The target is a bacterial redoxin domain-containing protein.

Target sequence: MKIKNQKSNYKDQSANLIQIVEPNEVTRRMSAGETFVVNIVAAWCPDCTVRQKQHIERFAQEIKLHGLDVLQVNVQQQRGEFISLEHENMTNQFGGHGYPRTVLIKHGKVADQDNVEIVTENALLALANKFIRITAES

Starting minibinder: NEQQIREYYDRGLEAAAKAFDLMKKNGENQDPYAYLIYQLMQDINNPEKSEQYIKQFEKLLKKMKNPEAKKYFKEFLKERRKAIKLLQ

Co-folded model of the target and the binder:
């Protein structure tokens, strides 16, 4: 029996700031009245897998400093094919096609969903500030 | 060295972004490359799966007719292999 090399335990630092979840966890938090960010991505989309990936950690750091979690859901392995009906329903509830889509949930309800293809460092920082402002409003 | 592995990954992603810009300009299908990069990031600590995905990537690159994008994807793979070497 071959013993695996223990030295290969590197973890991407963004894994500590962004929770990769399935749609049922998003639904659970919304039903509980929570405030959080959800990032909807597709595995086939370079804007998600590369461009936003370069900068999303800084965005998540700013959100976390204000006490909010960032969740991420991959909804399609292949273009046009949702992983499940639940993934499709959640995507449609949050505004439909367009990846990555970055959504603010406030008190269990969608507060801001029209953030599609926000992938540059400056645009993500501006989005973080916008979400923080919305969260602070009564 | 965790910091150096991170630097190789960041350089790789920068190169991949340039390759996708060039493919988008030419109307080329980006999906198979983006998917393989997604898989590489998901299995970052699995050298056997990483090598499997790198080989699939190289097979796609043999068919690629865009020499500038191909150059940047080769740079991505070079940086990724540097990171894998440090993990081993």
């Amino acid at each position: 029996m071959k013993i695996k090399n223990q030295k290969s335990n590197y973890k991407d630092q963004s894994a500590n700031l962004i929770q990769i979840v399935e749609p049922n966890e998003v639904t659970r938090r919304m039903s509980a009245g929570e405030t959080f960010v959800v990032n909807i991505v597709a595995a086939w989309c370079p804007d998600c897998t590369v461009r936003q990936k370069q900068h999303i950690e800084r965005f998540a750091q700013e959100i976390k400093l204000h006490g909010l979690d960032v969740l991420q859901v991959n909804v399609q392995q292949q273009r046009g094919e949702f992983i499940s009906l639940e993934h499709e329903n959640m995507t449609n509830q949050f505004g439909g096609h367009g990846y990555p889509r970055t959504v603010l949930i406030k008190h269990g309800k969608v507060a801001d969903q029209d953030n599609v293809e926000i992938v540059t460092e400056n645009a993500l920082l501006a989005l973080a500030n916008k979400f923080i402002r919305i969260t602070a409003e009564s | 060295n965790e910091q150096q592995i991170r630097e190789y990954y960041d350089r790789g992603l920068e190169a991949a972004a340039k390759a996708f810009d060039l493919m988008k300009k030419n109307g080329e299908n980006q999906d198979p490359y983006a998917y393989l990069i997604y898989q590489l990031m998901q299995d970052i600590n699995n050298p056997e799966k990483s090598e499997q995905y790198i080989k699939q990537f190289e097979k796609l690159l043999k068919k690629m007719k865009n020499p500038e994008a191909k150059k940047y994807f080769k740079e991505f793979l070079k940086e990724r292999r540097k990171a894998i070497k440090l993990l081993q």

All structures, and the binding outcomes drawn from them, are computed rather than measured.

## Candidate 1

Introduced into this binder, A34→G is a large setback for predicted binding. In helix 2, alanine rests against target W44 and P46, which glycine only grazes. Losing the methyl group probably loosens the fit and may destabilize the helix.

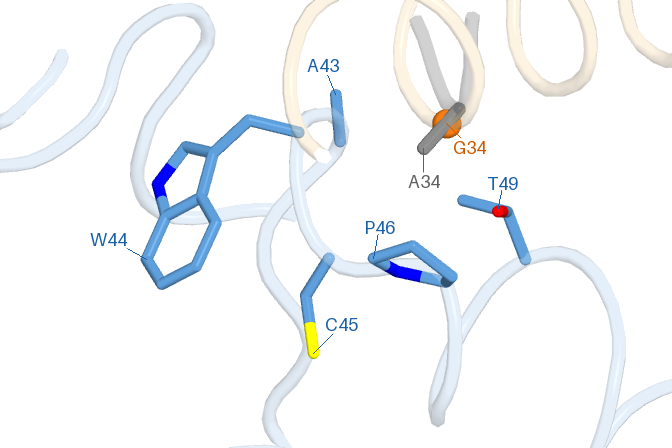
A34→G near target W44 and P46, with the old side chain gray, the new residue orange and the target blue. Throughout, dashed lines are the polar contacts of just the one model drawn; some don't hold up in repeat predictions, and the text doesn't count them.

## Candidate 2

I5→L + F20→Q on the binder sends predicted binding far below the incumbent's. These helix 1 positions originally contact target Y10 and P46/V50, respectively. The candidate cannot be placed reliably; polar glutamine may suit the nonpolar P46/V50 patch poorly, but neither mutation is isolated.

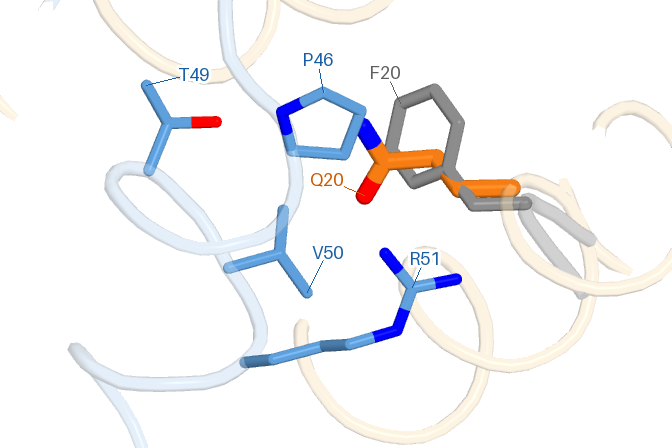
F20→Q, overlaid on the incumbent's pose, near target P46 and V50.

## Candidate 3

The expected effect of L13→M + D31→W on affinity is strongly detrimental. Binder L13 touches target V50 and Q54, while binder D31 meets target W44 and forms a salt bridge with R79. Tryptophan cannot keep that bridge, though without a dependable pose the cause remains uncertain.

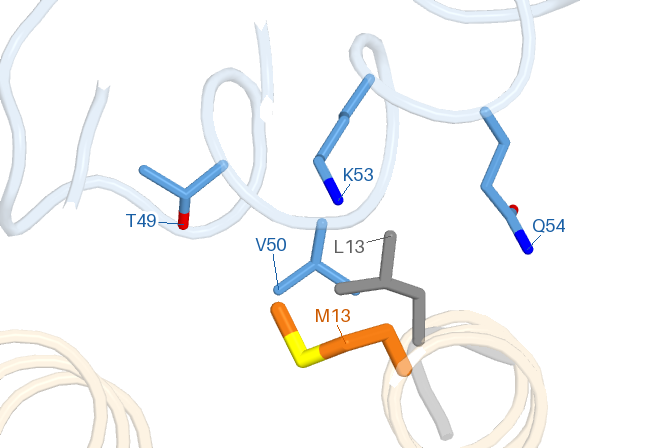
L13→M near target V50, K53 and Q54.

## Candidate 4

The bottom line on I5→A + D31→E is poorer predicted binding. Glutamate preserves the contacts with target W44 and R79. Alanine loses target Y10, as do binder L87 and the hydrogen bond from binder N45, suggesting that the damage lies around that tyrosine.

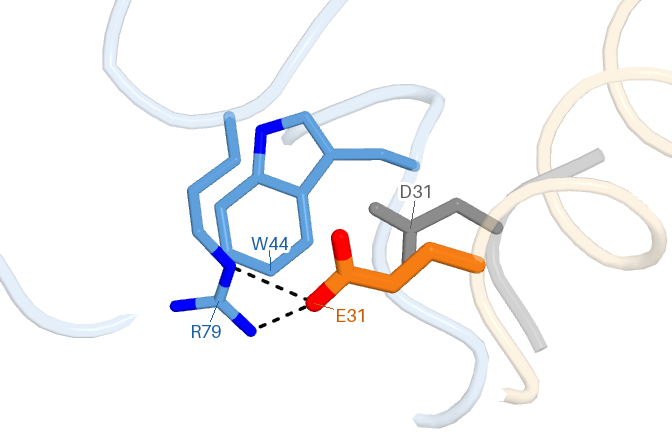
D31→E beside target W44 and R79.

## Candidate 5

With N1→Q, modelled binding goes up, and this candidate becomes the incumbent. Neither residue at the binder's N-terminus touches the target consistently, so contacts do not explain the gain.

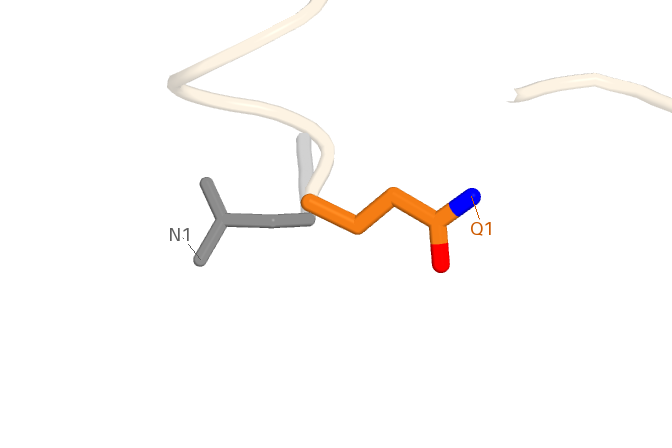
N1→Q, with no target residue close enough to draw.

## Candidate 6

Binding is computed for L13→F, which hurts it greatly. In the incumbent, leucine lies against V50, K53 and Q54 on a helical stretch of the target. No reliable pose emerges with phenylalanine, whose rigid ring may be too bulky here.

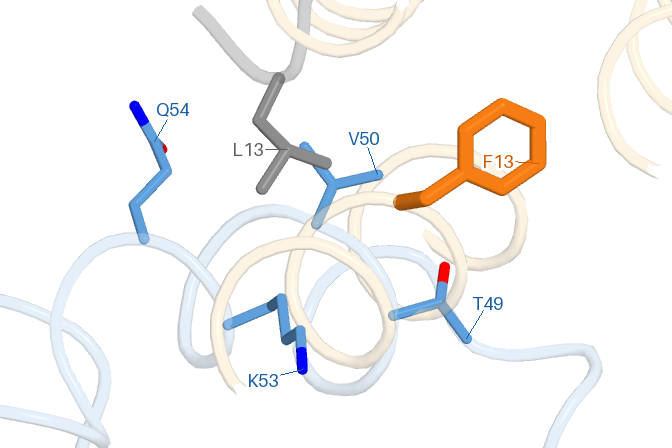
L13→F, overlaid on the incumbent's pose, near target V50, K53 and Q54.

## Candidate 7

Introduced together, F20→Y + D21→E are a major setback for predicted binding. Binder F20 covers target P46 and V50, and binder D21 pairs with target R51. An added hydroxyl or a longer acid could disturb this arrangement, but the candidate's placement is too uncertain to tell.

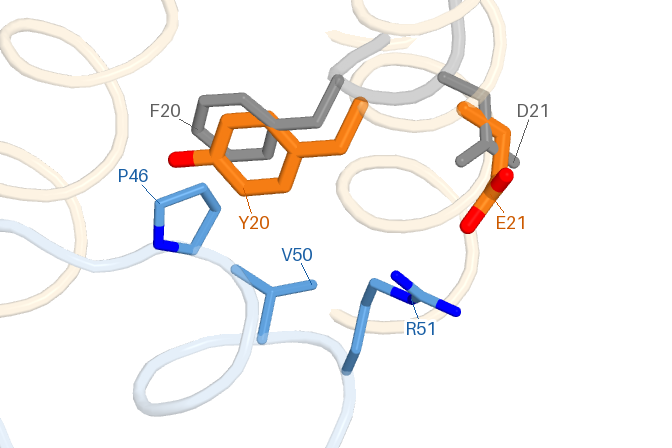
F20→Y + D21→E near target P46, V50 and R51.

## Candidate 8

Y38→F + M41→Q on binder helix 2 lifts predicted binding above the incumbent's, and both mutations are kept. Phenylalanine retains tyrosine's contacts with target A43, T49 and N74, so the hydroxyl appears dispensable. Glutamine settles against target K53, which methionine only brushes, and may better suit that charged neighbor. The pair gains despite lost contacts from binder R6 to target Q13 and from binder Y35 to the target A43 backbone.

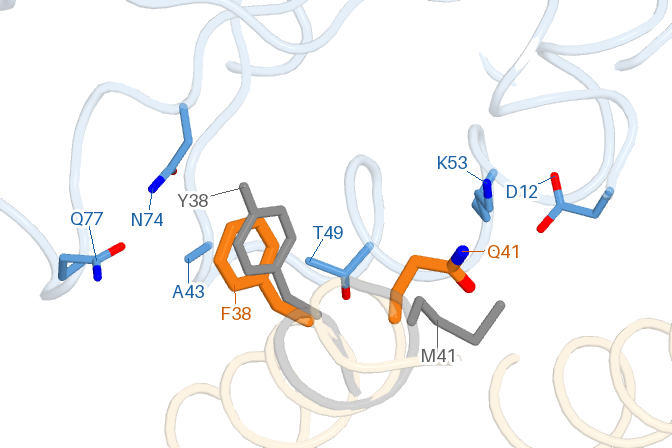
Y38→F + M41→Q among target A43, T49, K53 and N74.

## Candidate 9

The predicted effect of L13→Y + F20→L on affinity is detrimental. Binder L20 keeps the contacts with target P46 and V50, whereas binder Y13 holds target K53 and Q54 but loses V50. Binder A34 gains a hydrogen bond to target T49 but loses W44. As in candidate 6, a ring at position 13 may fit poorly.

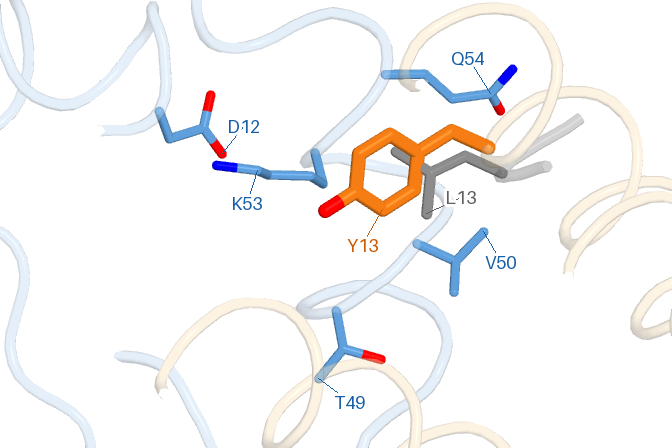
L13→Y near target V50, K53 and Q54.

## Candidate 10

For E14→R + F20→L, the result is improved predicted binding, and both are carried forward. Binder position 14 only skims target Q54 before and after. Leucine still covers target P46 and V50 and adds a backbone hydrogen bond to R51. Binder Q30 and A34 gain hydrogen bonds to target R51 and T49, respectively, and binder K24 no longer sits near the like-charged R51, although some packing against target Y10 and V50 is lost. The smaller leucine may permit a closer fit, but its contribution is not isolated.

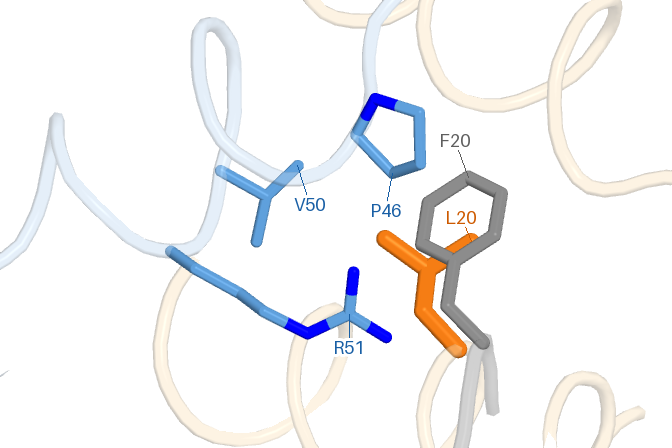
F20→L beside target P46, V50 and R51.

## Candidate 11

With R6→K + F38→S, computed binding goes down sharply. Lysine trades arginine's hydrogen bond to target Q13 for a salt bridge with E57. Serine keeps target T49 but loses A43 and N74, and neighboring helix 2 residues also shed contacts. Removing the ring plausibly leaves a gap.

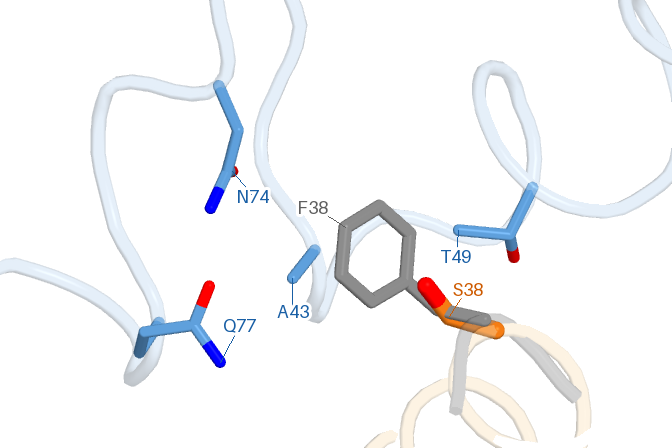
F38→S near target A43, T49 and N74.

## Candidate 12

Binding is modelled for Q30→A + Q41→E, which hurts it. Alanine gives up the hydrogen bond to target R51 and most contact with P46. Glutamate gains a salt bridge with target K53, but puts a negative charge beside target D12, glutamine's hydrogen-bond partner. A neutral amide may better suit a site between opposite charges.

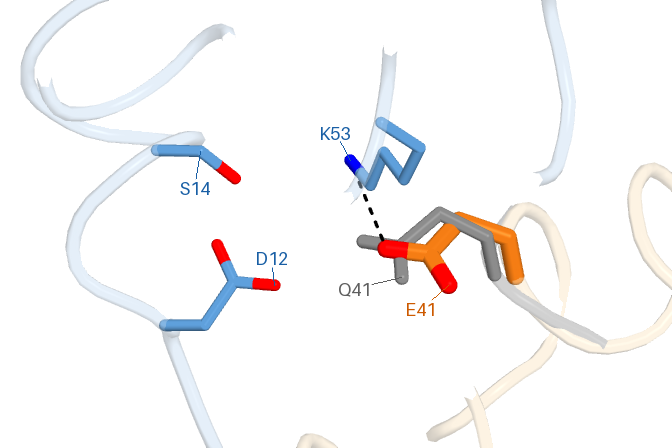
Q41→E near target D12 and K53.

## Candidate 13

Introduced alone, D31→F is a large setback for predicted binding. Phenylalanine touches target W44, P46 and R79, but cannot reproduce aspartate's salt bridge to R79. Nonpolar contact appears to be a poor substitute for that charge pair.

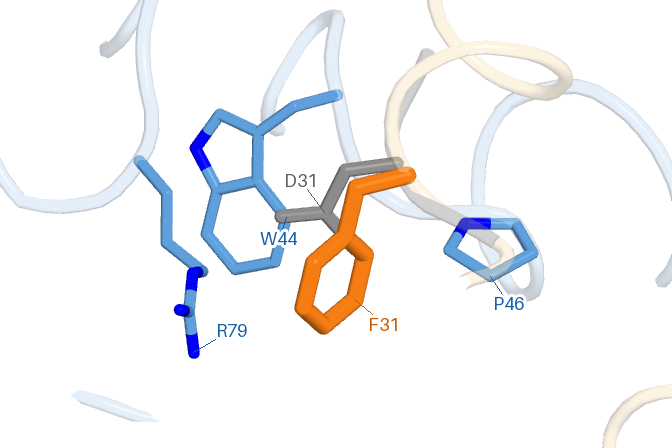
D31→F beside target W44, P46 and R79.

## Candidate 14

D21→E + L87→Q on the binder lowers predicted binding relative to the incumbent. Glutamate loses the salt bridge to target R51 despite keeping the charge, suggesting that length matters. In helix 4, glutamine still meets target Y10, though with a more polar surface than leucine. Either could contribute.

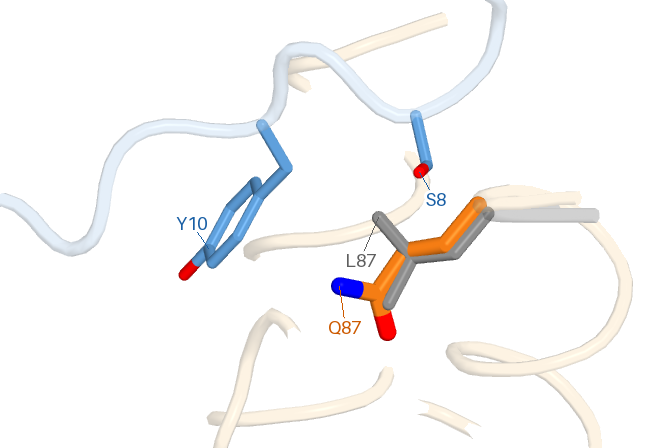
L87→Q near target S8 and Y10.

## Candidate 15

The expected effect of I37→K on affinity is severely detrimental. Isoleucine in helix 2 sits against target V50, and the lysine candidate has no trustworthy pose. Burying a charge against valine is a likely cost.

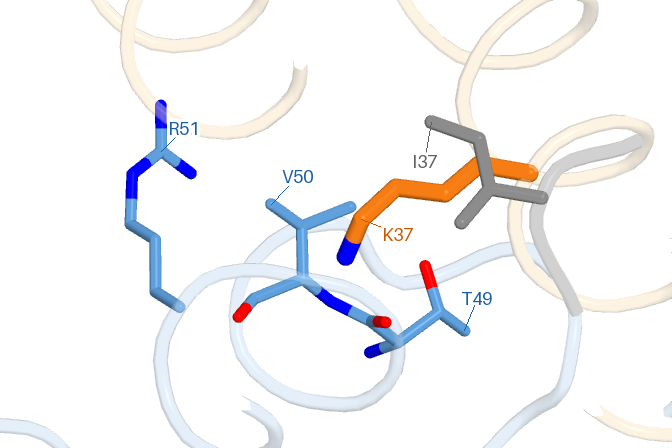
I37→K, overlaid on the incumbent's pose, near target T49, V50 and R51.

## Candidate 16

The bottom line on E48→Y + L87→S is much poorer predicted binding. Binder position 48, in helix 3, makes no lasting target contact in either form. Serine loses leucine's contact with target Y10, a plausible cause, although an effect of position 48 on the fold cannot be excluded.

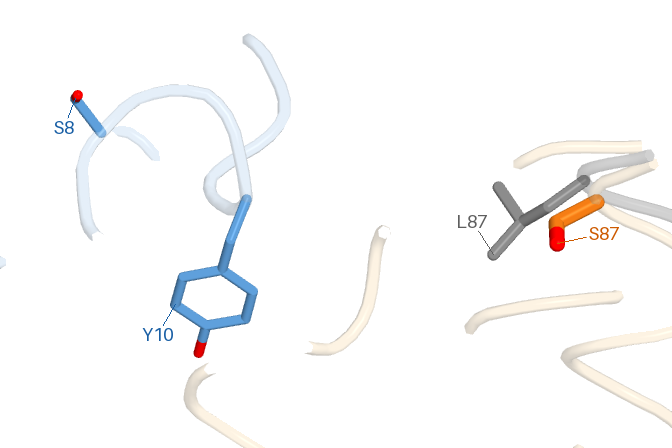
L87→S near target S8 and Y10.

## What the predictions favor

The best design is candidate 10, carrying N1→Q + E14→R + F20→L + Y38→F + M41→Q. It is predicted to bind far better than the start, with a confidently modelled interface.

Final sequence: QEQQIREYYDRGLRAAAKALDLMKKNGENQDPYAYLIFQLQQDINNPEKSEQYIKQFEKLLKKMKNPEAKKYFKEFLKERRKAIKLLQ

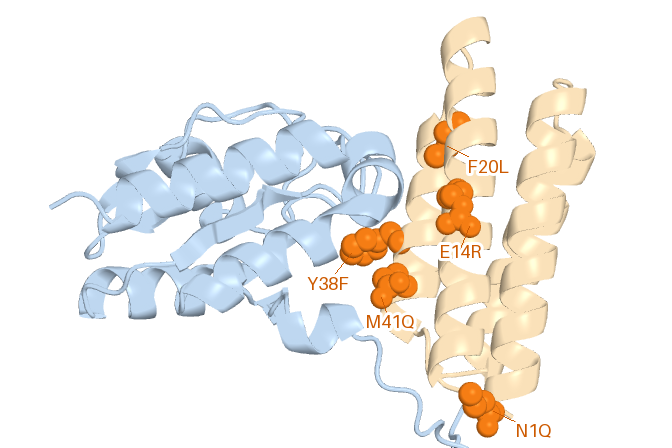
The final complex, with the target pale blue, the binder pale orange and side chains that differ from the start as orange spheres.

The predictions favor closely fitted nonpolar side chains: binder L20, A34 and I37 around target P46 and V50, F38 against target A43, T49 and N74, and I5, I44 and L87 around target Y10. Polar partners complete the interface, with binder D21 and Q30 facing target R51, an acid at binder position 31 facing target R79, and neutral binder Q41 between target D12 and K53.

Single mutations argue against glycine at binder position 34, lysine at 37, and phenylalanine at 13 or 31. Paired mutations suggest, less firmly, avoiding small residues at 5, 30, 38 and 87, polar groups at 20, a longer acid at 21 and a negative charge at 41.